The target was ribonuclease P protein component from the Parcubacteria group.

Target sequence: MLKKTERLNRAAFSTYFASGKRTHGTYLTIITAPAETLLSSVVVGKKVSKKAPTRNSIKRRIYAQLETLAKKVGYTGVVIIIAKPDTAKLSRKDFQKAIEGELGRVIN

Starting minibinder sequence: MTEEQKENLEILFDAQWEFLEDFPEIFRKKNGLSEDDAEKIFRKKFMAIVASKKNPSPEAYKELFEKMGNLFLALA

Predicted complex (target, then binder):
């Protein structure tokens, strides 16, 4: 299967980061823009965790939840997801619910 | 700068740091630095670029991102 949540490259990231529509939540900032396919990027900075394996785990979980929701509703567009520091305070169960809720406000 | 501008600049730095893959680790080891000290060097250089733009607007974010990436790669 092609990577259906095709990821933004470096050049595209800065363009959409500058021009996209921002939605602010407790745990995520989500930037969206129109596109014919789903194009995404997840940013988990060192303020969330100084441990690279932890940041990569959070990033993978957010990508997975985004892909599931986007496929369910047939969503297309650019989606940049930025994890806020409080994301690191969530239990695994609370993380899943919080991310699903915040993505659901935008991916519908 | 506003708090929103500061947050946006932090996100740009974090995104660039991630797009550089293994380079930050290579730079840190080559120079005998802790991860925190290496990051401080890169943040200081990024903030110097930001200062040259005085209150950067969204259209400046692309230029800052490219300059930051080029600067980081030049440290290799």

All structures and binding effects described here were predicted by computation, and none was measured experimentally.

Trial 1 made the edit I11R in the binder's first helix, where Ile11 rested against the target's Phe17 and Ile82. The edit was expected to hurt binding greatly, and the starting design remained the parent sequence. The variant could not be placed reliably on the target, probably because a long, charged side chain suited this hydrophobic patch poorly.

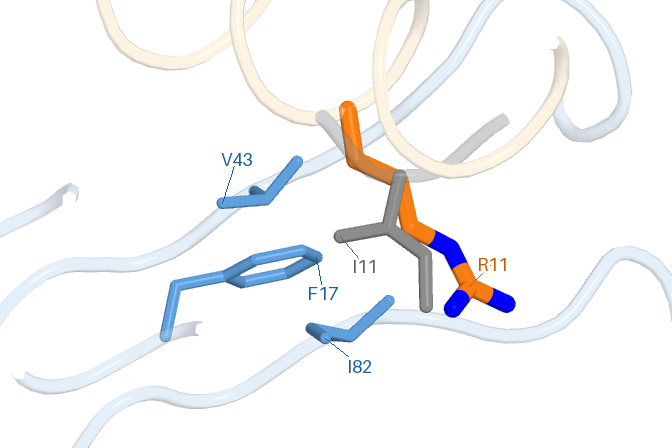
I11R is shown with the old side chain in gray, the new one in orange, and target residues Phe17, Val43 and Ile82 in blue. The close-ups each come from a single predicted structure, whose polar contacts are dashed; a bond that most other predictions lack is treated as absent in the text.

Trial 2 introduced E18Q in the same helix. Glu18 had hydrogen-bonded to the backbone of target Val44 and formed a salt bridge with target Lys59. This edit was expected to help, and the variant became the parent sequence. Gln18 gave up the salt bridge but hydrogen-bonded to the backbone of both Val42 and Val44 and lay against Val43. Elsewhere, binder Lys62 lost contact with target Ser14. An amide can donate as well as accept hydrogen bonds, which likely suited the target's exposed backbone better than a carboxylate did.

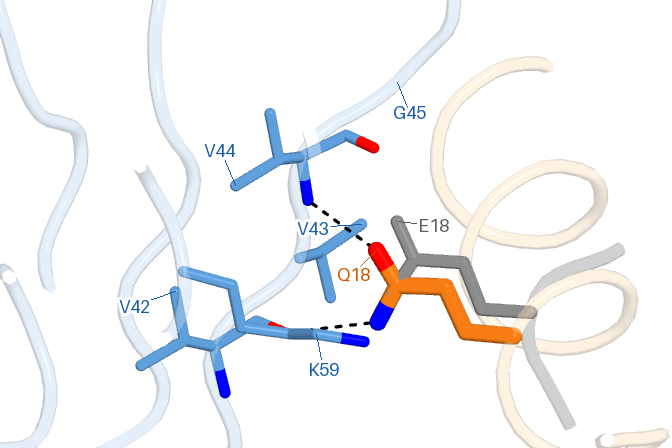
E18Q is shown beside target Val42, Val43, Val44, Gly45 and Lys59.

Trial 3 combined F19W and D36Q. Phe19, in the first helix, touched target Asn9, Arg10 and Phe13, while Asp36, in the second, formed a salt bridge with target Lys46 in the parent sequence. Together the edits were expected to hurt, and they were dropped. Trp19 kept Asn9 and Arg10 but lost Phe13, and Gln36 made no lasting contact. Binder Lys62 regained target Ser14, while binder Pro58 lost target Ala18. Either a poorer fit of the larger ring or the missing charge could have been responsible.

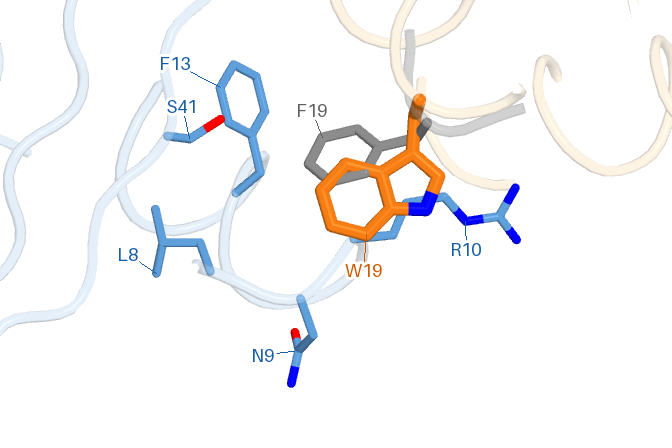
F19W is shown with target Leu8, Asn9, Arg10, Phe13 and Ser41.

Trial 4 paired I11R with F19D, replacing the binder side chains that met the target's Phe17 and Ile82 and its Asn9, Arg10 and Phe13, respectively. The pair was expected to hurt severely and was not kept. No dependable binding arrangement emerged. Both edits put charge against hydrophobic surface, but I11R had done comparable damage alone, so the effect of Asp19 could not be separated out.

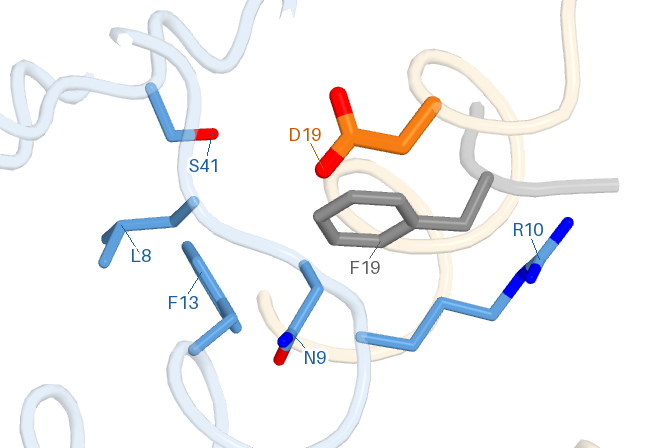
F19D is shown near target Leu8, Asn9, Arg10, Phe13 and Ser41.

In trial 5, N8M replaced a first-helix asparagine that lay against target Phe17. Methionine was expected to hurt, so Asn8 stayed. Met8 still touched Phe17, and binder Lys62 regained target Ser14, but binder Tyr61 lost its own contact with Phe17. The longer side chain may have disturbed the way the binder's helices shared that ring.

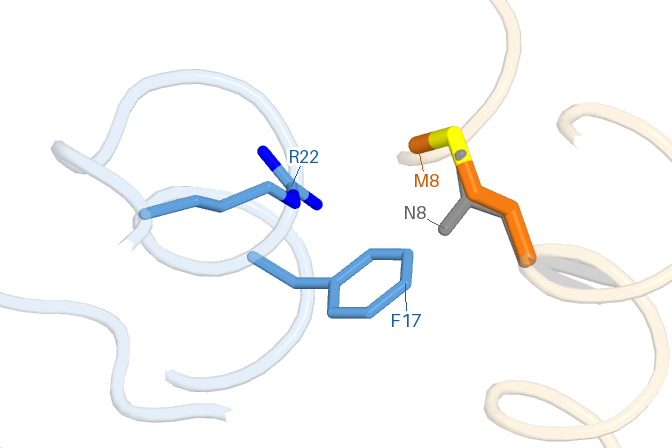
N8M is shown alongside target Phe17 and Arg22.

Trial 6 applied N8L and Y61N. Asn8 touched target Phe17, and Tyr61, in the third helix, normally covered target Phe17 and Ala18. This combination was expected to hurt binding badly and was discarded. The model gave no trustworthy placement for the variant. Losing the broad tyrosine ring was a plausible cause, although leucine at position 8 may also have contributed.

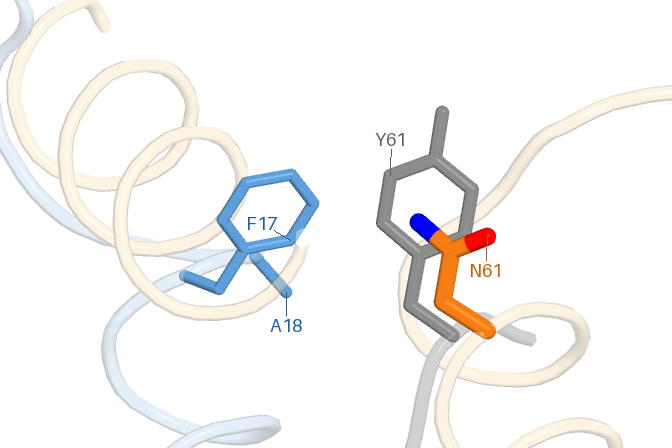
Y61N is shown near target Phe17 and Ala18, with the variant overlaid on the earlier design's pose.

Trial 7 used D36E to lengthen the second-helix acid that paired with target Lys46. The edit was expected to make little difference, and the parent sequence was retained. Glu36 held no persistent contact with the target, while binder Lys62 again reached target Ser14. The salt bridge from position 36 therefore appeared dispensable, perhaps because other acids in this helix lay near Lys46.

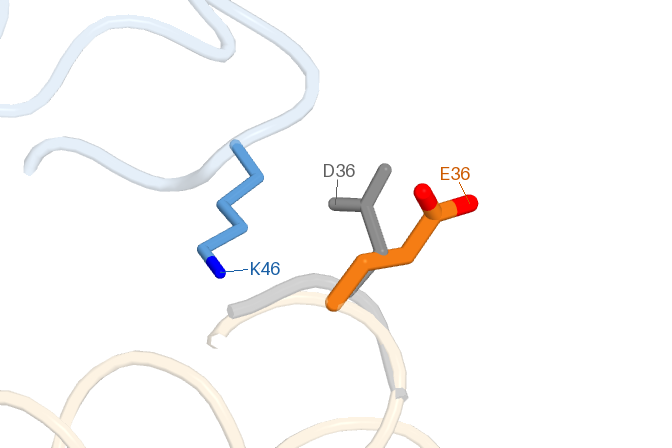
D36E is shown with target Lys46.

Trial 8 changed the third helix with F65E and N70K. Phe65 sat against target Arg10, Phe13 and Ser14, whereas Asn70 only grazed Arg10. The edits were expected to hurt substantially, and neither was carried forward. The variant's position on the target was uncertain. Exchanging an aromatic ring for a charge beside Phe13 seemed the likelier cause, though a lysine near Arg10 could have added repulsion.

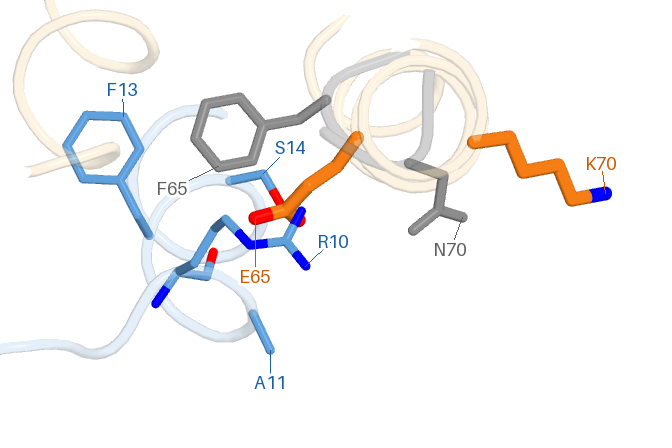
F65E and N70K are shown with target Arg10, Ala11, Phe13 and Ser14, the variant being overlaid on the earlier design's pose.

Trial 9 brought together I11T and F72I. Ile11 contacted target Phe17 and Ile82, while Phe72, in the third helix, had no regular partner on the target. The pair was expected to help, and both edits entered the parent sequence. Thr11 preserved the isoleucine's contacts, Ile72 remained off the interface, and binder Gln16 came to rest against target Arg10. Threonine is compact, uncharged and branched like isoleucine, which may explain why it was accommodated where arginine was not. The gain could not be assigned to either edit alone.

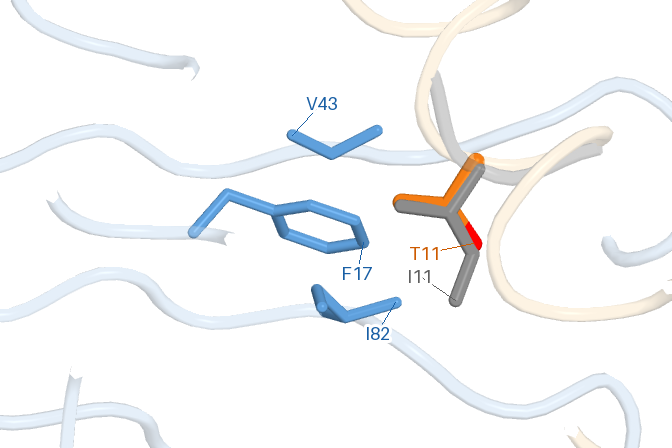
I11T is shown with target Phe17, Val43 and Ile82.

Trial 10 tested D14E at a first-helix position that lay against target Gly45. The longer acid was expected to hurt and was set aside. Glu14 still touched Gly45, but binder Glu10 lost its salt bridge with target Lys47, binder Ala15 lost target Val43, and binder Gln16 no longer rested on target Arg10. The extra methylene, so close to the target's backbone, may have nudged the helix out of position.

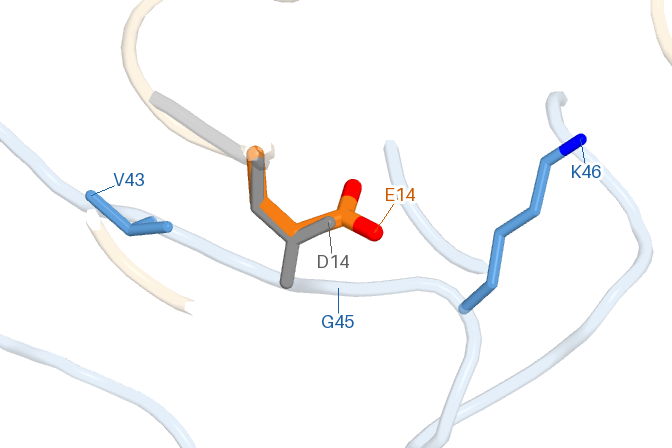
D14E is shown beside target Val43, Gly45 and Lys46.

Trial 11 combined A15Q and F65L. Ala15, in the first helix, nestled against target Phe13 and Val43, and Phe65 met target Arg10, Phe13 and Ser14. Taken together, the edits were expected to hurt greatly, leaving the parent sequence unchanged. No reliable complex was predicted. Glutamine may have crowded the space around alanine's methyl group, and leucine may have covered Phe13 less well than an aromatic ring.

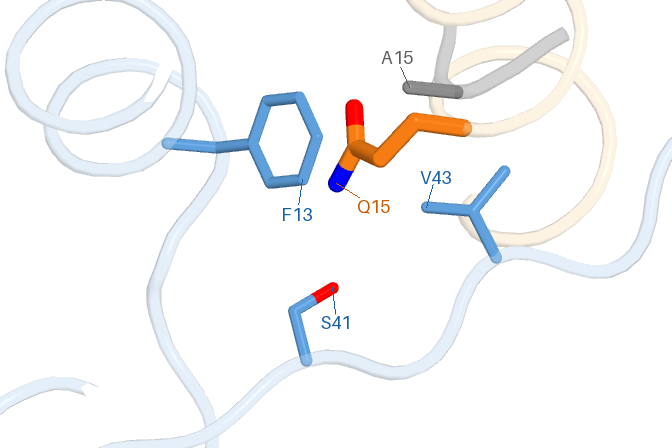
A15Q is shown with target Phe13, Ser41 and Val43.

In trial 12, Q18M replaced the binder glutamine that hydrogen-bonded to the backbone of target Val42 and Val44 and touched Val43. The edit was expected to hurt, and Gln18 was kept. Met18 only brushed target Ser41, Val42, Val43 and Lys59. Binder Lys62 regained target Ser14, and binder Pro58 lost target Ala18. Methionine could not reproduce the amide's hydrogen bonds, supporting the inference that this site rewarded polar pairing with the backbone.

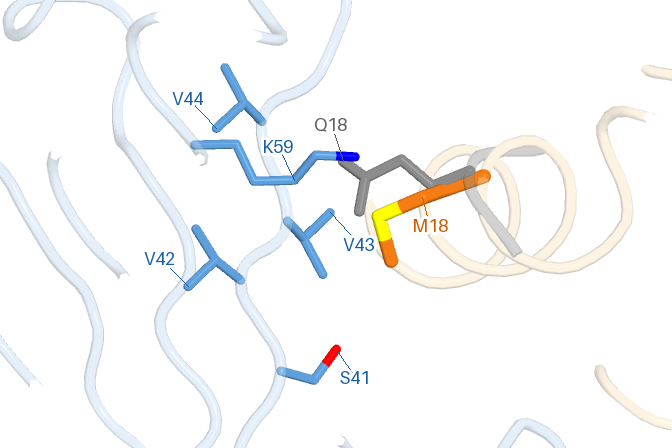
Q18M is shown near target Ser41, Val42, Val43, Val44 and Lys59.

Trial 13 introduced A15W and K62L. Ala15 contacted target Phe13 and Val43, while Lys62, in the third helix, lay only loosely against target Ser14 and Thr15. These edits were expected to hurt heavily and were not adopted. The model could not settle on a bound arrangement. A bulky indole in place of a methyl group was the more obvious difficulty, although K62L was not tested separately.

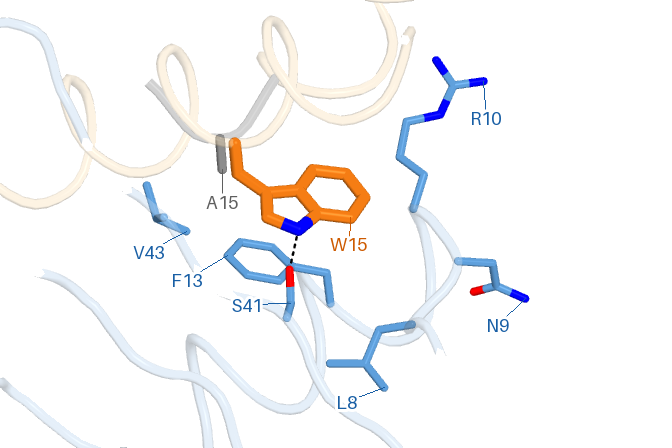
A15W is shown among target Leu8, Asn9, Arg10, Phe13, Ser41 and Val43.

Trial 14 altered neighboring binder residues with D14Q and A15G. Asp14 touched target Gly45, and Ala15 touched target Phe13 and Val43. The double edit was expected to hurt by a wide margin, so the parent sequence stood. Placement on the target was again unreliable. Glycine removed the contacting methyl group and tends to destabilize helices, while glutamine lengthened position 14 and removed its charge. Either change could have mattered.

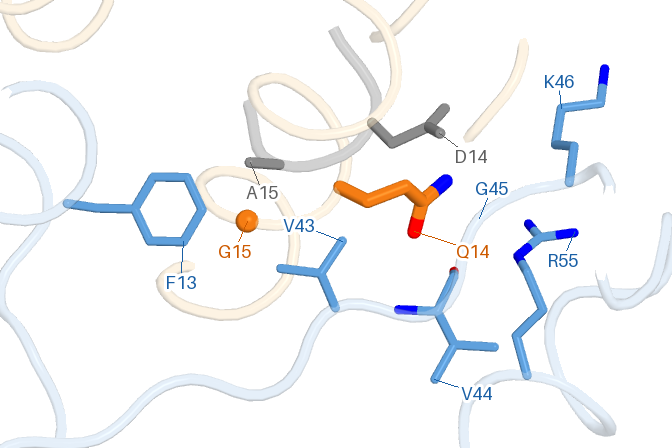
D14Q and A15G are shown with target Phe13, Val43, Val44, Gly45, Lys46 and Arg55.

Trial 15 made the edit P24V in the first helix, where Pro24 had no consistent contact with the target. Valine was expected to help, and this variant became the parent sequence. Val24 also stayed clear of the target, but binder Asn8 gained a hydrogen bond to target Arg22, binder Glu10 settled against target Lys47, and binder Gln16 hydrogen-bonded to target Arg10. Proline lacks the backbone amide hydrogen that a regular helix uses, so its removal may have improved the seating of the whole helix.

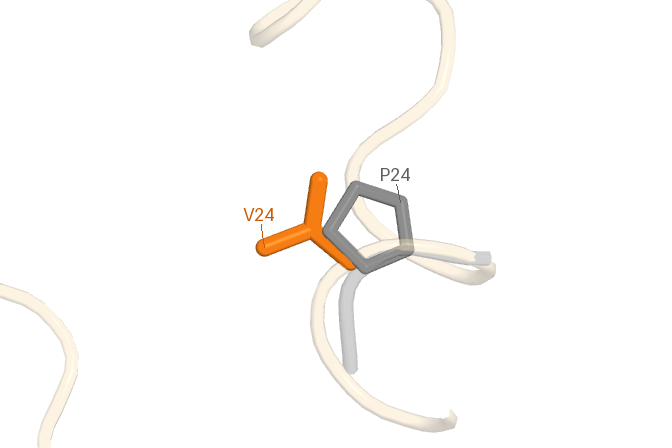
P24V is shown with no target residue close enough to be drawn.

Trial 16 reversed a charge in the third helix with E63K. Glu63 did not engage the target in any sustained way. The reversal was expected to hurt and was dropped. Lys63 made no stable contact either, so the contacts did not explain the result. Added positive charge may have been unfavorable near a target rich in lysine and arginine.

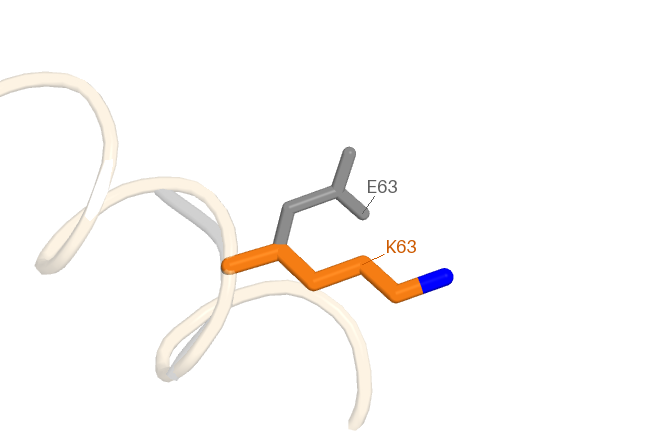
E63K is shown without target residues, as none lies near enough.

Trial 17 applied N8M to the updated parent sequence, in which Asn8 both touched target Phe17 and hydrogen-bonded to target Arg22. As before, the edit was expected to hurt, and it was not kept. Met8 lay against Phe17 and Arg22 without the hydrogen bond, and binder Tyr61 lost both target Phe17 and Ala18. The repeated loss of Tyr61 contact suggested that methionine interfered with the seating of the third helix.

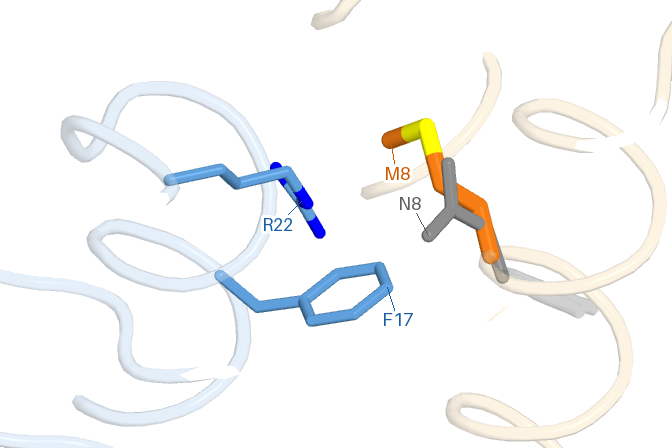
N8M is shown on the updated parent sequence with target Phe17 and Arg22.

The best design came from trial 15 and carried I11T, E18Q, P24V and F72I. Together, these edits were expected to help binding greatly relative to the start, and the interface was predicted with confidence.

Final sequence: MTEEQKENLETLFDAQWQFLEDFVEIFRKKNGLSEDDAEKIFRKKFMAIVASKKNPSPEAYKELFEKMGNLILALA

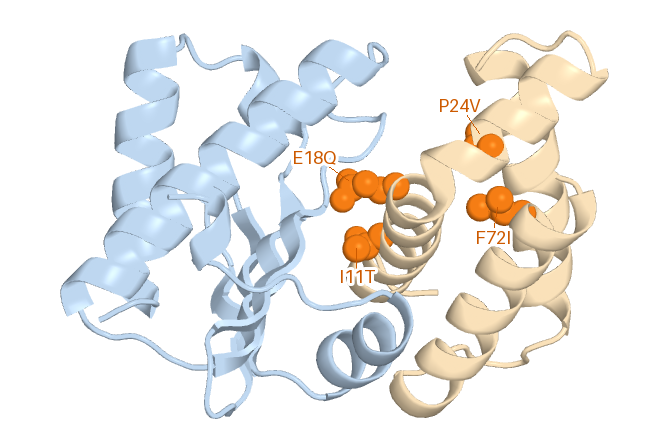
The whole final complex is shown with the target in pale blue, the binder in pale orange, and side chains that differ from the start as orange spheres.

Overall, the predictions favored a binder whose first and third helices covered the target's Phe13, Phe17, Val43 and Ile82 with closely fitting, uncharged side chains. These were a compact residue at position 11, Leu12, Ala15, and the aromatic Phe19, Tyr61 and Phe65, although the evidence for the last four came from paired edits. Around this core, the favored residues were polar: Gln18 for the backbone of target Val42 and Val44, Asn8 for target Arg22, Gln16 for target Arg10, and the short Asp14 beside target Gly45. Binder Glu10, Glu35, Asp36 and Glu39 complemented the target's Lys46, Lys47 and Arg55, with the Asp36 salt bridge appearing optional. Away from the interface, valine was preferred to proline at position 24. The predictions argued against charge on the hydrophobic patch, methionine at positions 8 and 18, a longer side chain at 14, a change of size at 15, and lysine at 63.